# Substitutions in a minibinder against a DUF4240 protein

Our target is a DUF4240 domain-containing protein from an unclassified Kitasatospora.

Target sequence: MTDVLAELPLERILDYDERFHAVHESVYRWDVWAASYLIGGWFSDDGFIDFRAGLISLGREWFERVAAAPDSLADHPLVDSSGSVDDLEEALLQEDANYAALGAYARVTGVKDSYYDAQEARAASRPKREDIEPDMGEKWDFEDDGEMRRRLPRLAALCLEKDDDDEEGDED

Starting binder sequence: SRLKRIRRLKKKVLSRKYSLRHLNSKYNYLEDLLEEAKKKGTEEGKKEVKILKDFLKKVRKMIDEAEKEEEERRRR

Folding the sequences together gives this model.
Amino acid sequence: MTDVLAELPLERILDYDERFHAVHESVYRWDVWAASYLIGGWFSDDGFIDFRAGLISLGREWFERVAAAPDSLADHPLVDSSGSVDDLEEALLQEDANYAALGAYARVTGVKDSYYDAQEARAASRPKREDIEPDMGEKWDFEDDGEMRRRLPRLAALCLEKDDDDEEGDED
Amino acid sequence: SRLKRIRRLKKKVLSRKYSLRHLNSKYNYLEDLLEEAKKKGTEEGKKEVKILKDFLKKVRKMIDEAEKEEEERRRR
Repeated sequence: MTDVLAELPLERILDYDERFHAVHESVYRWDVWAASYLIGGWFSDDGFIDFRAGLISLGREWFERVAAAPDSLADHPLVDSSGSVDDLEEALLQEDANYAALGAYARVTGVKDSYYDAQEARAASRPKREDIEPDMGEKWDFEDDGEMRRRLPRLAALCLEKDDDDEEGDED
Repeated sequence: SRLKRIRRLKKKVLSRKYSLRHLNSKYNYLEDLLEEAKKKGTEEGKKEVKILKDFLKKVRKMIDEAEKEEEERRRR
């Protein structure tokens, strides 16, 4: 993406960045984070930032499906025939996509931090909007398997163990 | 249970390749879990501490290897 953006006029790079940011914020929700937690098995702010960039990278059709119902990730073609989500997780951890516009802007201008100044200048020229905290929806305990099965049943069936078999003492 | 989740996560993480950013994020997450486990003062907490210390040691090794690979690539 950075290579493609770096061929554009600077204003087009910033236009892309605003759309990316708006789309990225549109899935900043607890139900999407819960899907990320089921798929990856860990919880972090940076991991969720990259996961949301990964959703955008899946393309518009899949992004819109997941934004409407995060459980729909269970239908993604990267879920293998055994129900493993490992390939899907790898595809979704898109760190570099978050920085494509920053990298392209710096490349075109030759000034490493020029993106931030341009972003601030563009933001300052817009009319102020009401300060509204994001509506993340309802938060629940992601370690509560019952809640996960109720809220994201298809992903939970893939990612949580189906039976309560013995946790025999496999150490490590 | 949390112990079961930690075991499952450890098997998954140690069998796969991650970027340095994601390894560092996982390390920080595991440190938080370790601190929580230390505060429990229960037999379950003691088991969590044991597995998390070993898990953190192995992730640290993965981070160190990833940093060396990146440094060698930059020297060429």

All structures and outcomes here come from computation, not from experiment.

## The first helix and the loop beyond it

We begin by setting the K4H+K26W variant against the starting binder, and its predicted binding is inferior. Binder K4 forms a salt bridge with target E161, whereas histidine finds no stable partner. W26 rests on target W42, as the lysine does, but two hydrogen bonds to the target backbone disappear elsewhere.

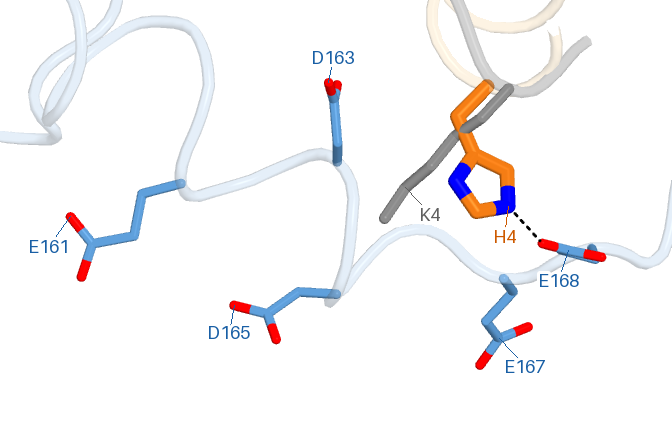
K4H near target E161 and D163, with the old side chain gray, the new one orange and target residues blue. Only one of the repeated predictions is pictured each time, with dashes for its possible hydrogen bonds; the discussion ignores those that don't recur across predictions.

Introducing R8L+Y29F sharply decreases predicted affinity. L8 touches target E161 but brings no charge to complement it. F29 keeps the contacts with target W42 and F43 while giving up a hydroxyl. Either change could be responsible.

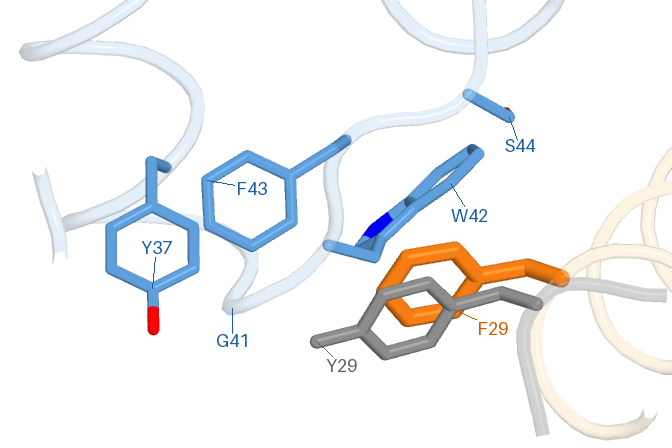
Y29F beside target Y37, W42 and F43.

Next we examine K10L+R16W, and predicted binding is greatly diminished. Binder K10 has no regular partner, but R16 forms salt bridges with target D86 and E89. Losing those is a plausible cause, although the variant cannot be placed reliably enough to read its contacts.

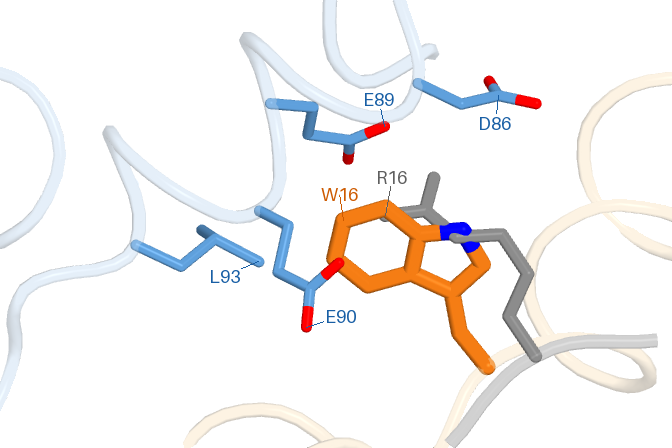
R16W near target D86, E89 and L93.

With K4A+I51M, the binder is expected to grip about the same, so we keep the starting design. Alanine surrenders the salt bridge to target E161, and position 51 stays out of contact. That bridge appears dispensable.

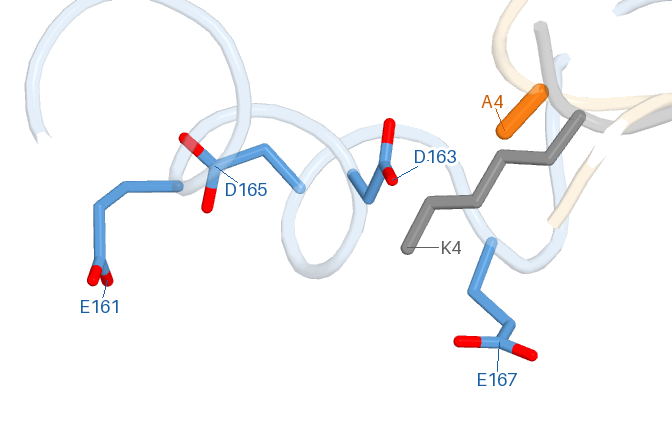
K4A near target E161 and D163.

Modelled engagement by the R5E+R7W variant wanes sharply. Binder R5 pairs with target D145; glutamate instead puts a negative charge beside target E143, and the binder shifts. Repulsion probably contributes. W7, meanwhile, loses only a glancing contact with target D170.

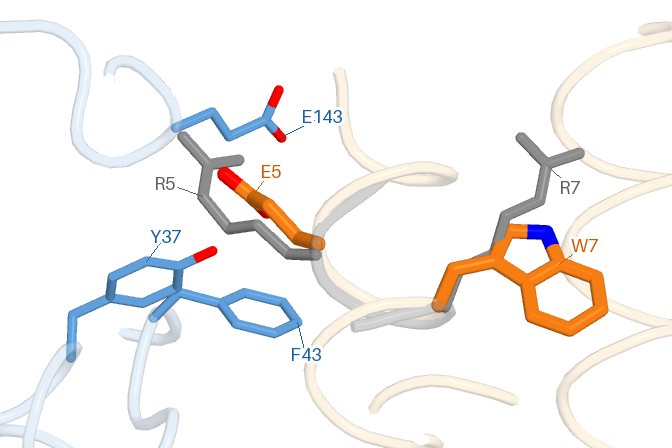
R5E+R7W near target Y37, F43 and E143, with the old binder laid onto the new pose.

The predicted effect of R5Y+D54K on affinity is detrimental. Y5 lies against target Y37 and G41, hydrogen bonding to the latter's backbone, while position 54 makes no lasting contact. These gains may not repay the lost contacts with target E143 and D145.

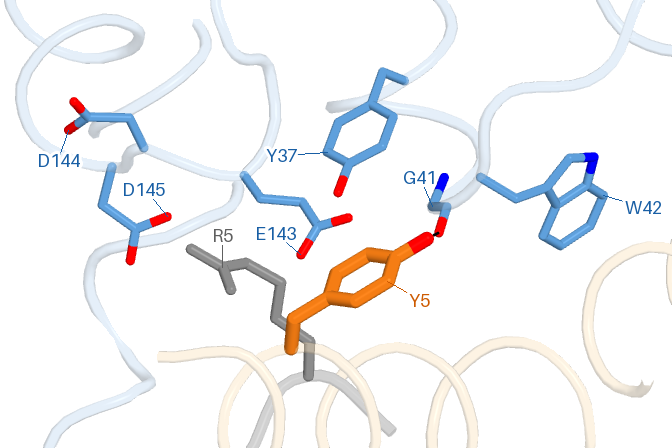
R5Y among target Y37, G41, E143 and D145.

Set against the best design so far, still the starting one, K4L+R16E shows inferior predicted binding. L4 drops the seemingly dispensable bridge to target E161. I suspect E16 more, since it turns attraction to target D86 and E89 into repulsion.

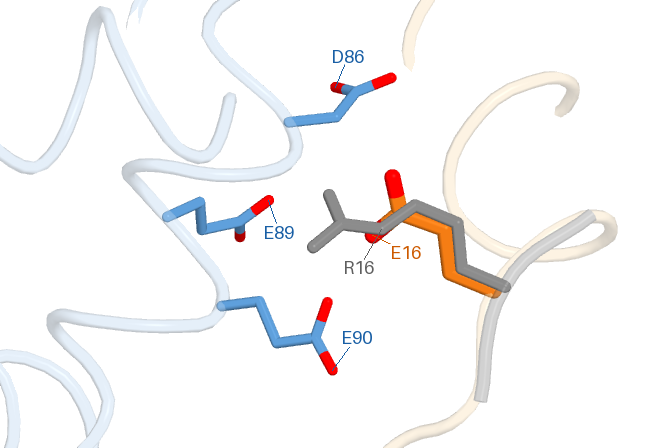
R16E beside target D86, E89 and E90.

Introducing R8H+R16Y greatly lowers computed affinity. H8 hydrogen bonds to target E161 and the C159 backbone, and Y16 to target D87. Yet the loop's salt bridges vanish and the binder moves, so new hydrogen bonds seem a poor exchange here.

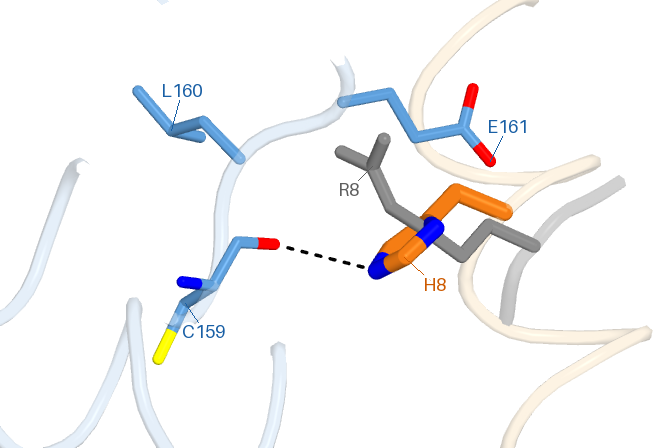
R8H beside target C159, L160 and E161.

Now consider R2M+R7K, which diminishes predicted binding. Methionine cannot keep the salt bridge from binder R2 to target E143, the likelier explanation, because either residue at position 7 merely brushes target D170.

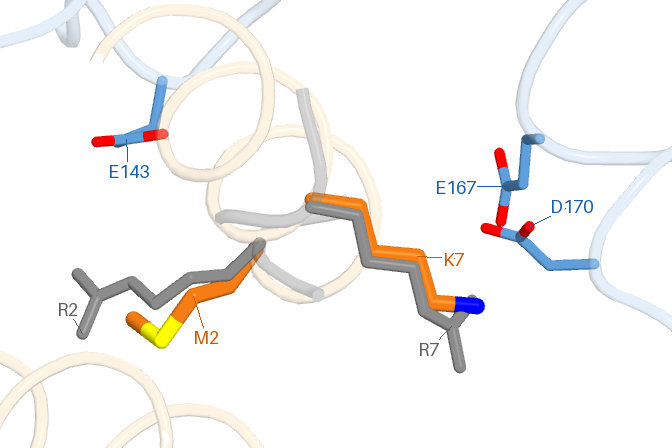
R2M+R7K with target E143, E167 and D170.

## Around target W42 and the nearby acids

With K26L+D54K, the binder is predicted to grip better, and we carry both forward. L26 still leans on target W42, and a compact hydrophobic side chain plausibly suits that ring. Binder Y18 now meets it too, and binder S25 hydrogen bonds to it. K54 has no steady partner, though we cannot separate its contribution.

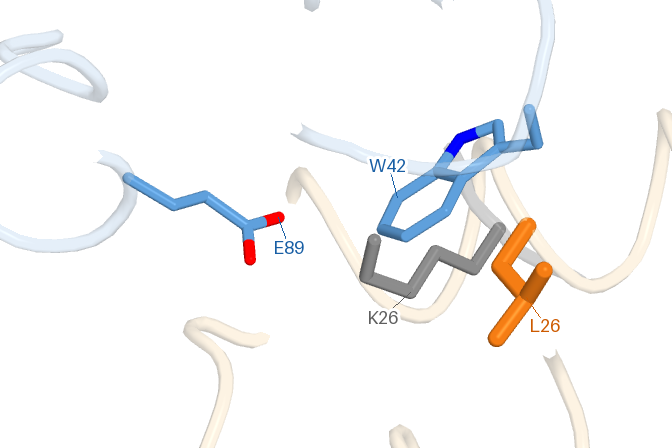
K26L with target W42 and E89.

Predicted engagement by K12T+R16N falls steeply. T12 loses the lysine's hydrogen bonds to the target backbone at I39 and G40, and its bridge to target E89. N16 keeps a hydrogen bond to the target D86 backbone, but no salt bridges. This patch seems to need both reach and charge.

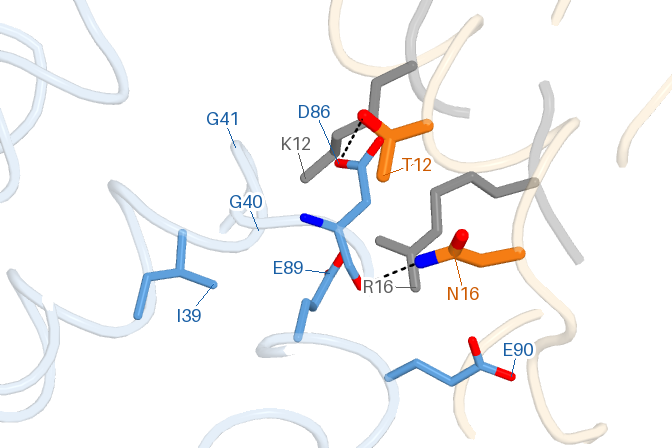
K12T+R16N near target I39, G40, D86 and E89.

For R8N+L26Y, the expected effect on affinity is strongly detrimental. The shorter N8 loses touch with target E161. Y26 adds a hydrogen bond to target W42, but binder S25 loses its own to target W42 and S44, perhaps because the larger ring crowds the site.

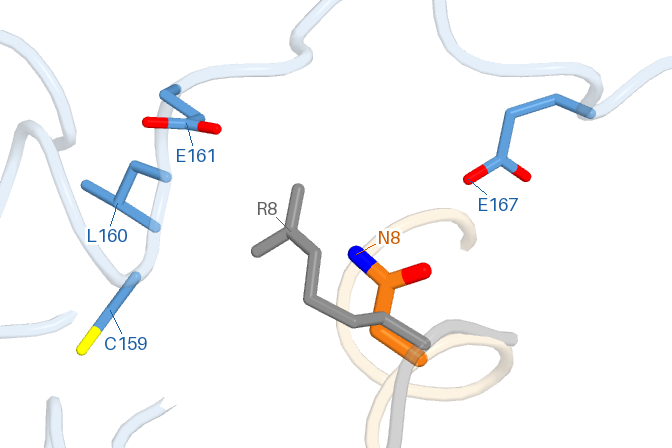
R8N near target C159, L160 and E161.

Compared with the best design so far, R5V+S25D has superior predicted binding, and both substitutions stay. V5 remains against target E143 but gives up target D145, which binder R8 takes over. D25 preserves the hydrogen bonds to target W42 and S44, possibly as a stronger acceptor, despite the like charge of target D46 nearby. The same R8 bridge appears with R5E and R5Y, so it cannot explain the gain alone.

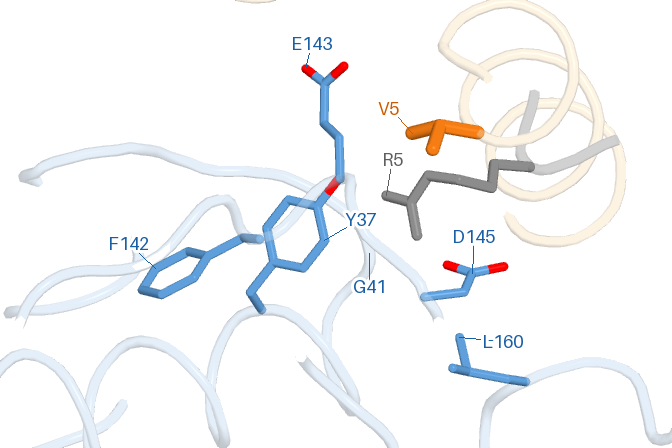
R5V among target Y37, E143 and D145.

## The second helix and the target's acidic tail

Introducing L26Y+Y29M decreases predicted affinity. Both new side chains touch target W42, and Y26 hydrogen bonds to the target G40 backbone, but binder L9 and Y18 come away from W42. The cluster around that ring appears sensitive to shape.

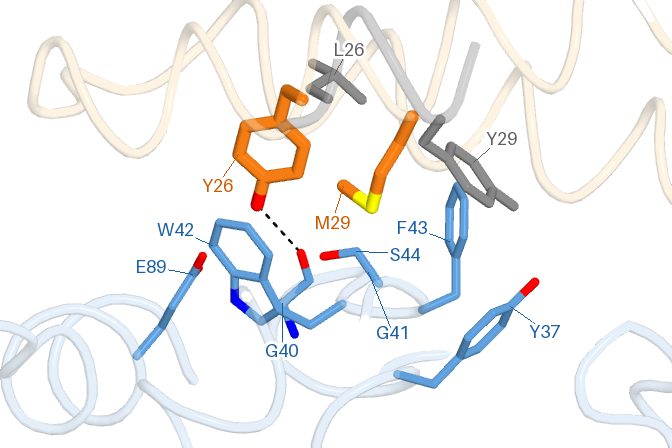
L26Y+Y29M around target G40, W42, F43 and S44.

Here we examine R7K+I51A. Predicted binding is essentially unaffected, and neither is kept. Binder R7's salt bridge to target E168 and binder I51's contact with target E171 both go, suggesting that the tip of the tail contributes little.

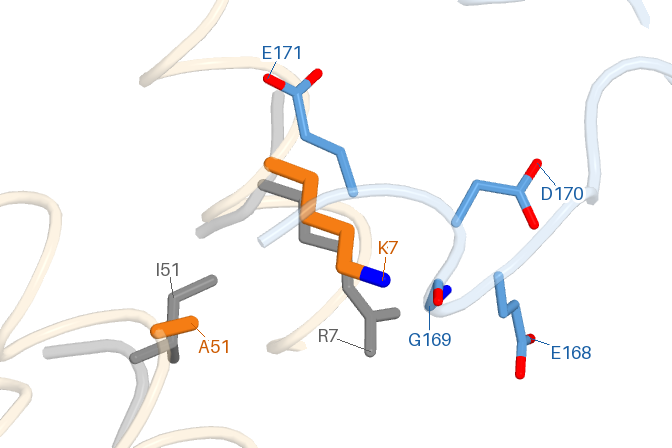
R7K+I51A near target E168, D170 and E171.

With R21K+K54S, the modelled grip is worse. K21 retains salt bridges to target D50 and E95 but loses arginine's snug fit against E95, so charge alone may not suffice. S54 gives up only a faint contact with target D172. Elsewhere, binder R8 loses its bridge to target E161.

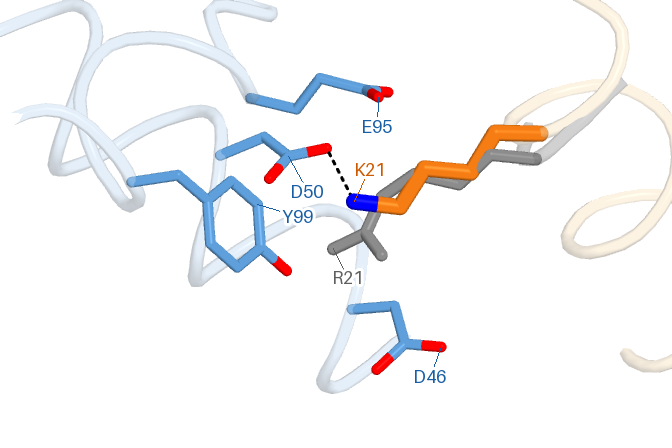
R21K among target D46, D50 and E95.

Computed engagement by R8K+Y29F weakens greatly. K8 reaches the target C159 backbone but lacks arginine's bridges to target D145 and E161. F29 stays on target W42 and F43, while binder D25 loses its hydrogen bond to W42. Again, positions 8 and 29 change together, so we cannot divide the blame.

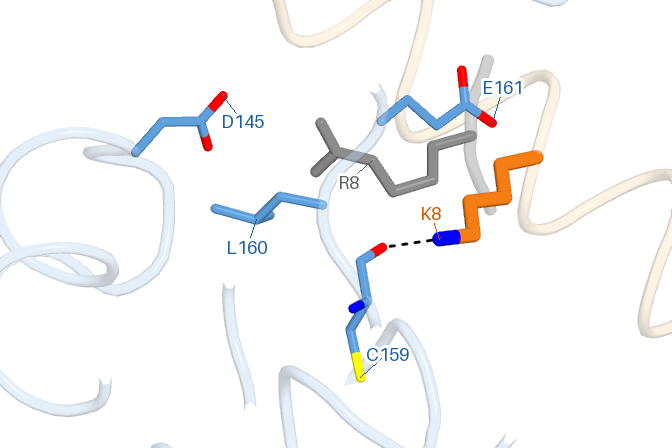
R8K with target D145, C159 and E161.

The predicted effect of R7I+H22R on affinity is beneficial, and we keep both. I7 lets go of target E168. R22 trades histidine's hydrogen bond to target D50 for contact with target W42, while staying against target L93. Arginine's long, flat-ended side chain often suits aromatic rings, which may help here, although the gain belongs to the pair.

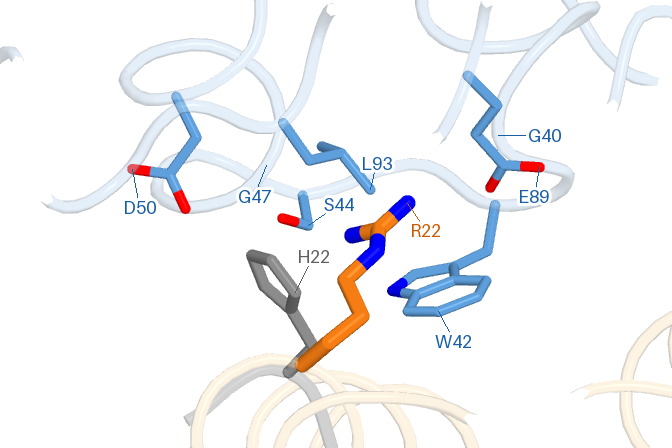
H22R among target W42, D50 and L93.

## The whole interface

The best design overall carries R5V+R7I+H22R+S25D+K26L+D54K. It is predicted to bind far better than the start, with a confidently modelled interface.

Final binder sequence: SRLKVIIRLKKKVLSRKYSLRRLNDLYNYLEDLLEEAKKKGTEEGKKEVKILKKFLKKVRKMIDEAEKEEEERRRR

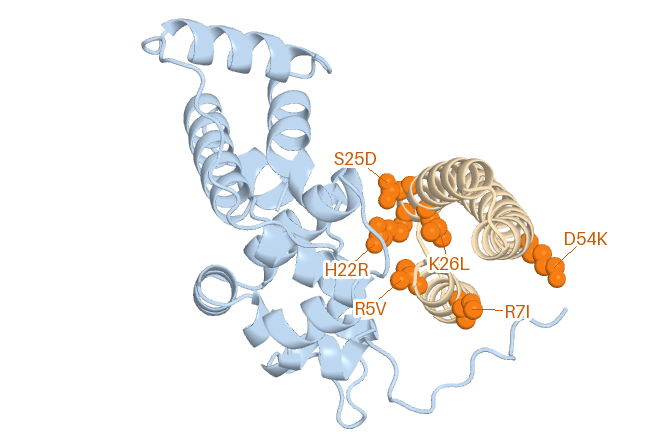
The final complex, with the target pale blue, the binder pale orange and side chains that differ from the start as orange spheres.

So what does this target want? Bearing in mind that every trial changes two residues, the predictions favor long, positive side chains facing its acids: binder R2 at target E143, R8 at target D145 and E161, K12 at target E89, R16 at target D86 and E89, and R21 at target D50 and E95.

They also favor surrounding target W42 with the binder's leucines at 9 and 26, tyrosines at 18 and 29, arginine at 22 and a hydrogen-bonding residue such as aspartate at 25. Binder position 5 accepts a small hydrophobic side chain, while 4, 7 and 51 look comparatively tolerant.

The predictions argue against acids at binder positions 5 and 16, large rings at 5 and 26, and replacing Y29. Above all, they favor leaving the central arginines at 8, 16 and 21 intact: at 8 and 21, even variants carrying lysine fare worse.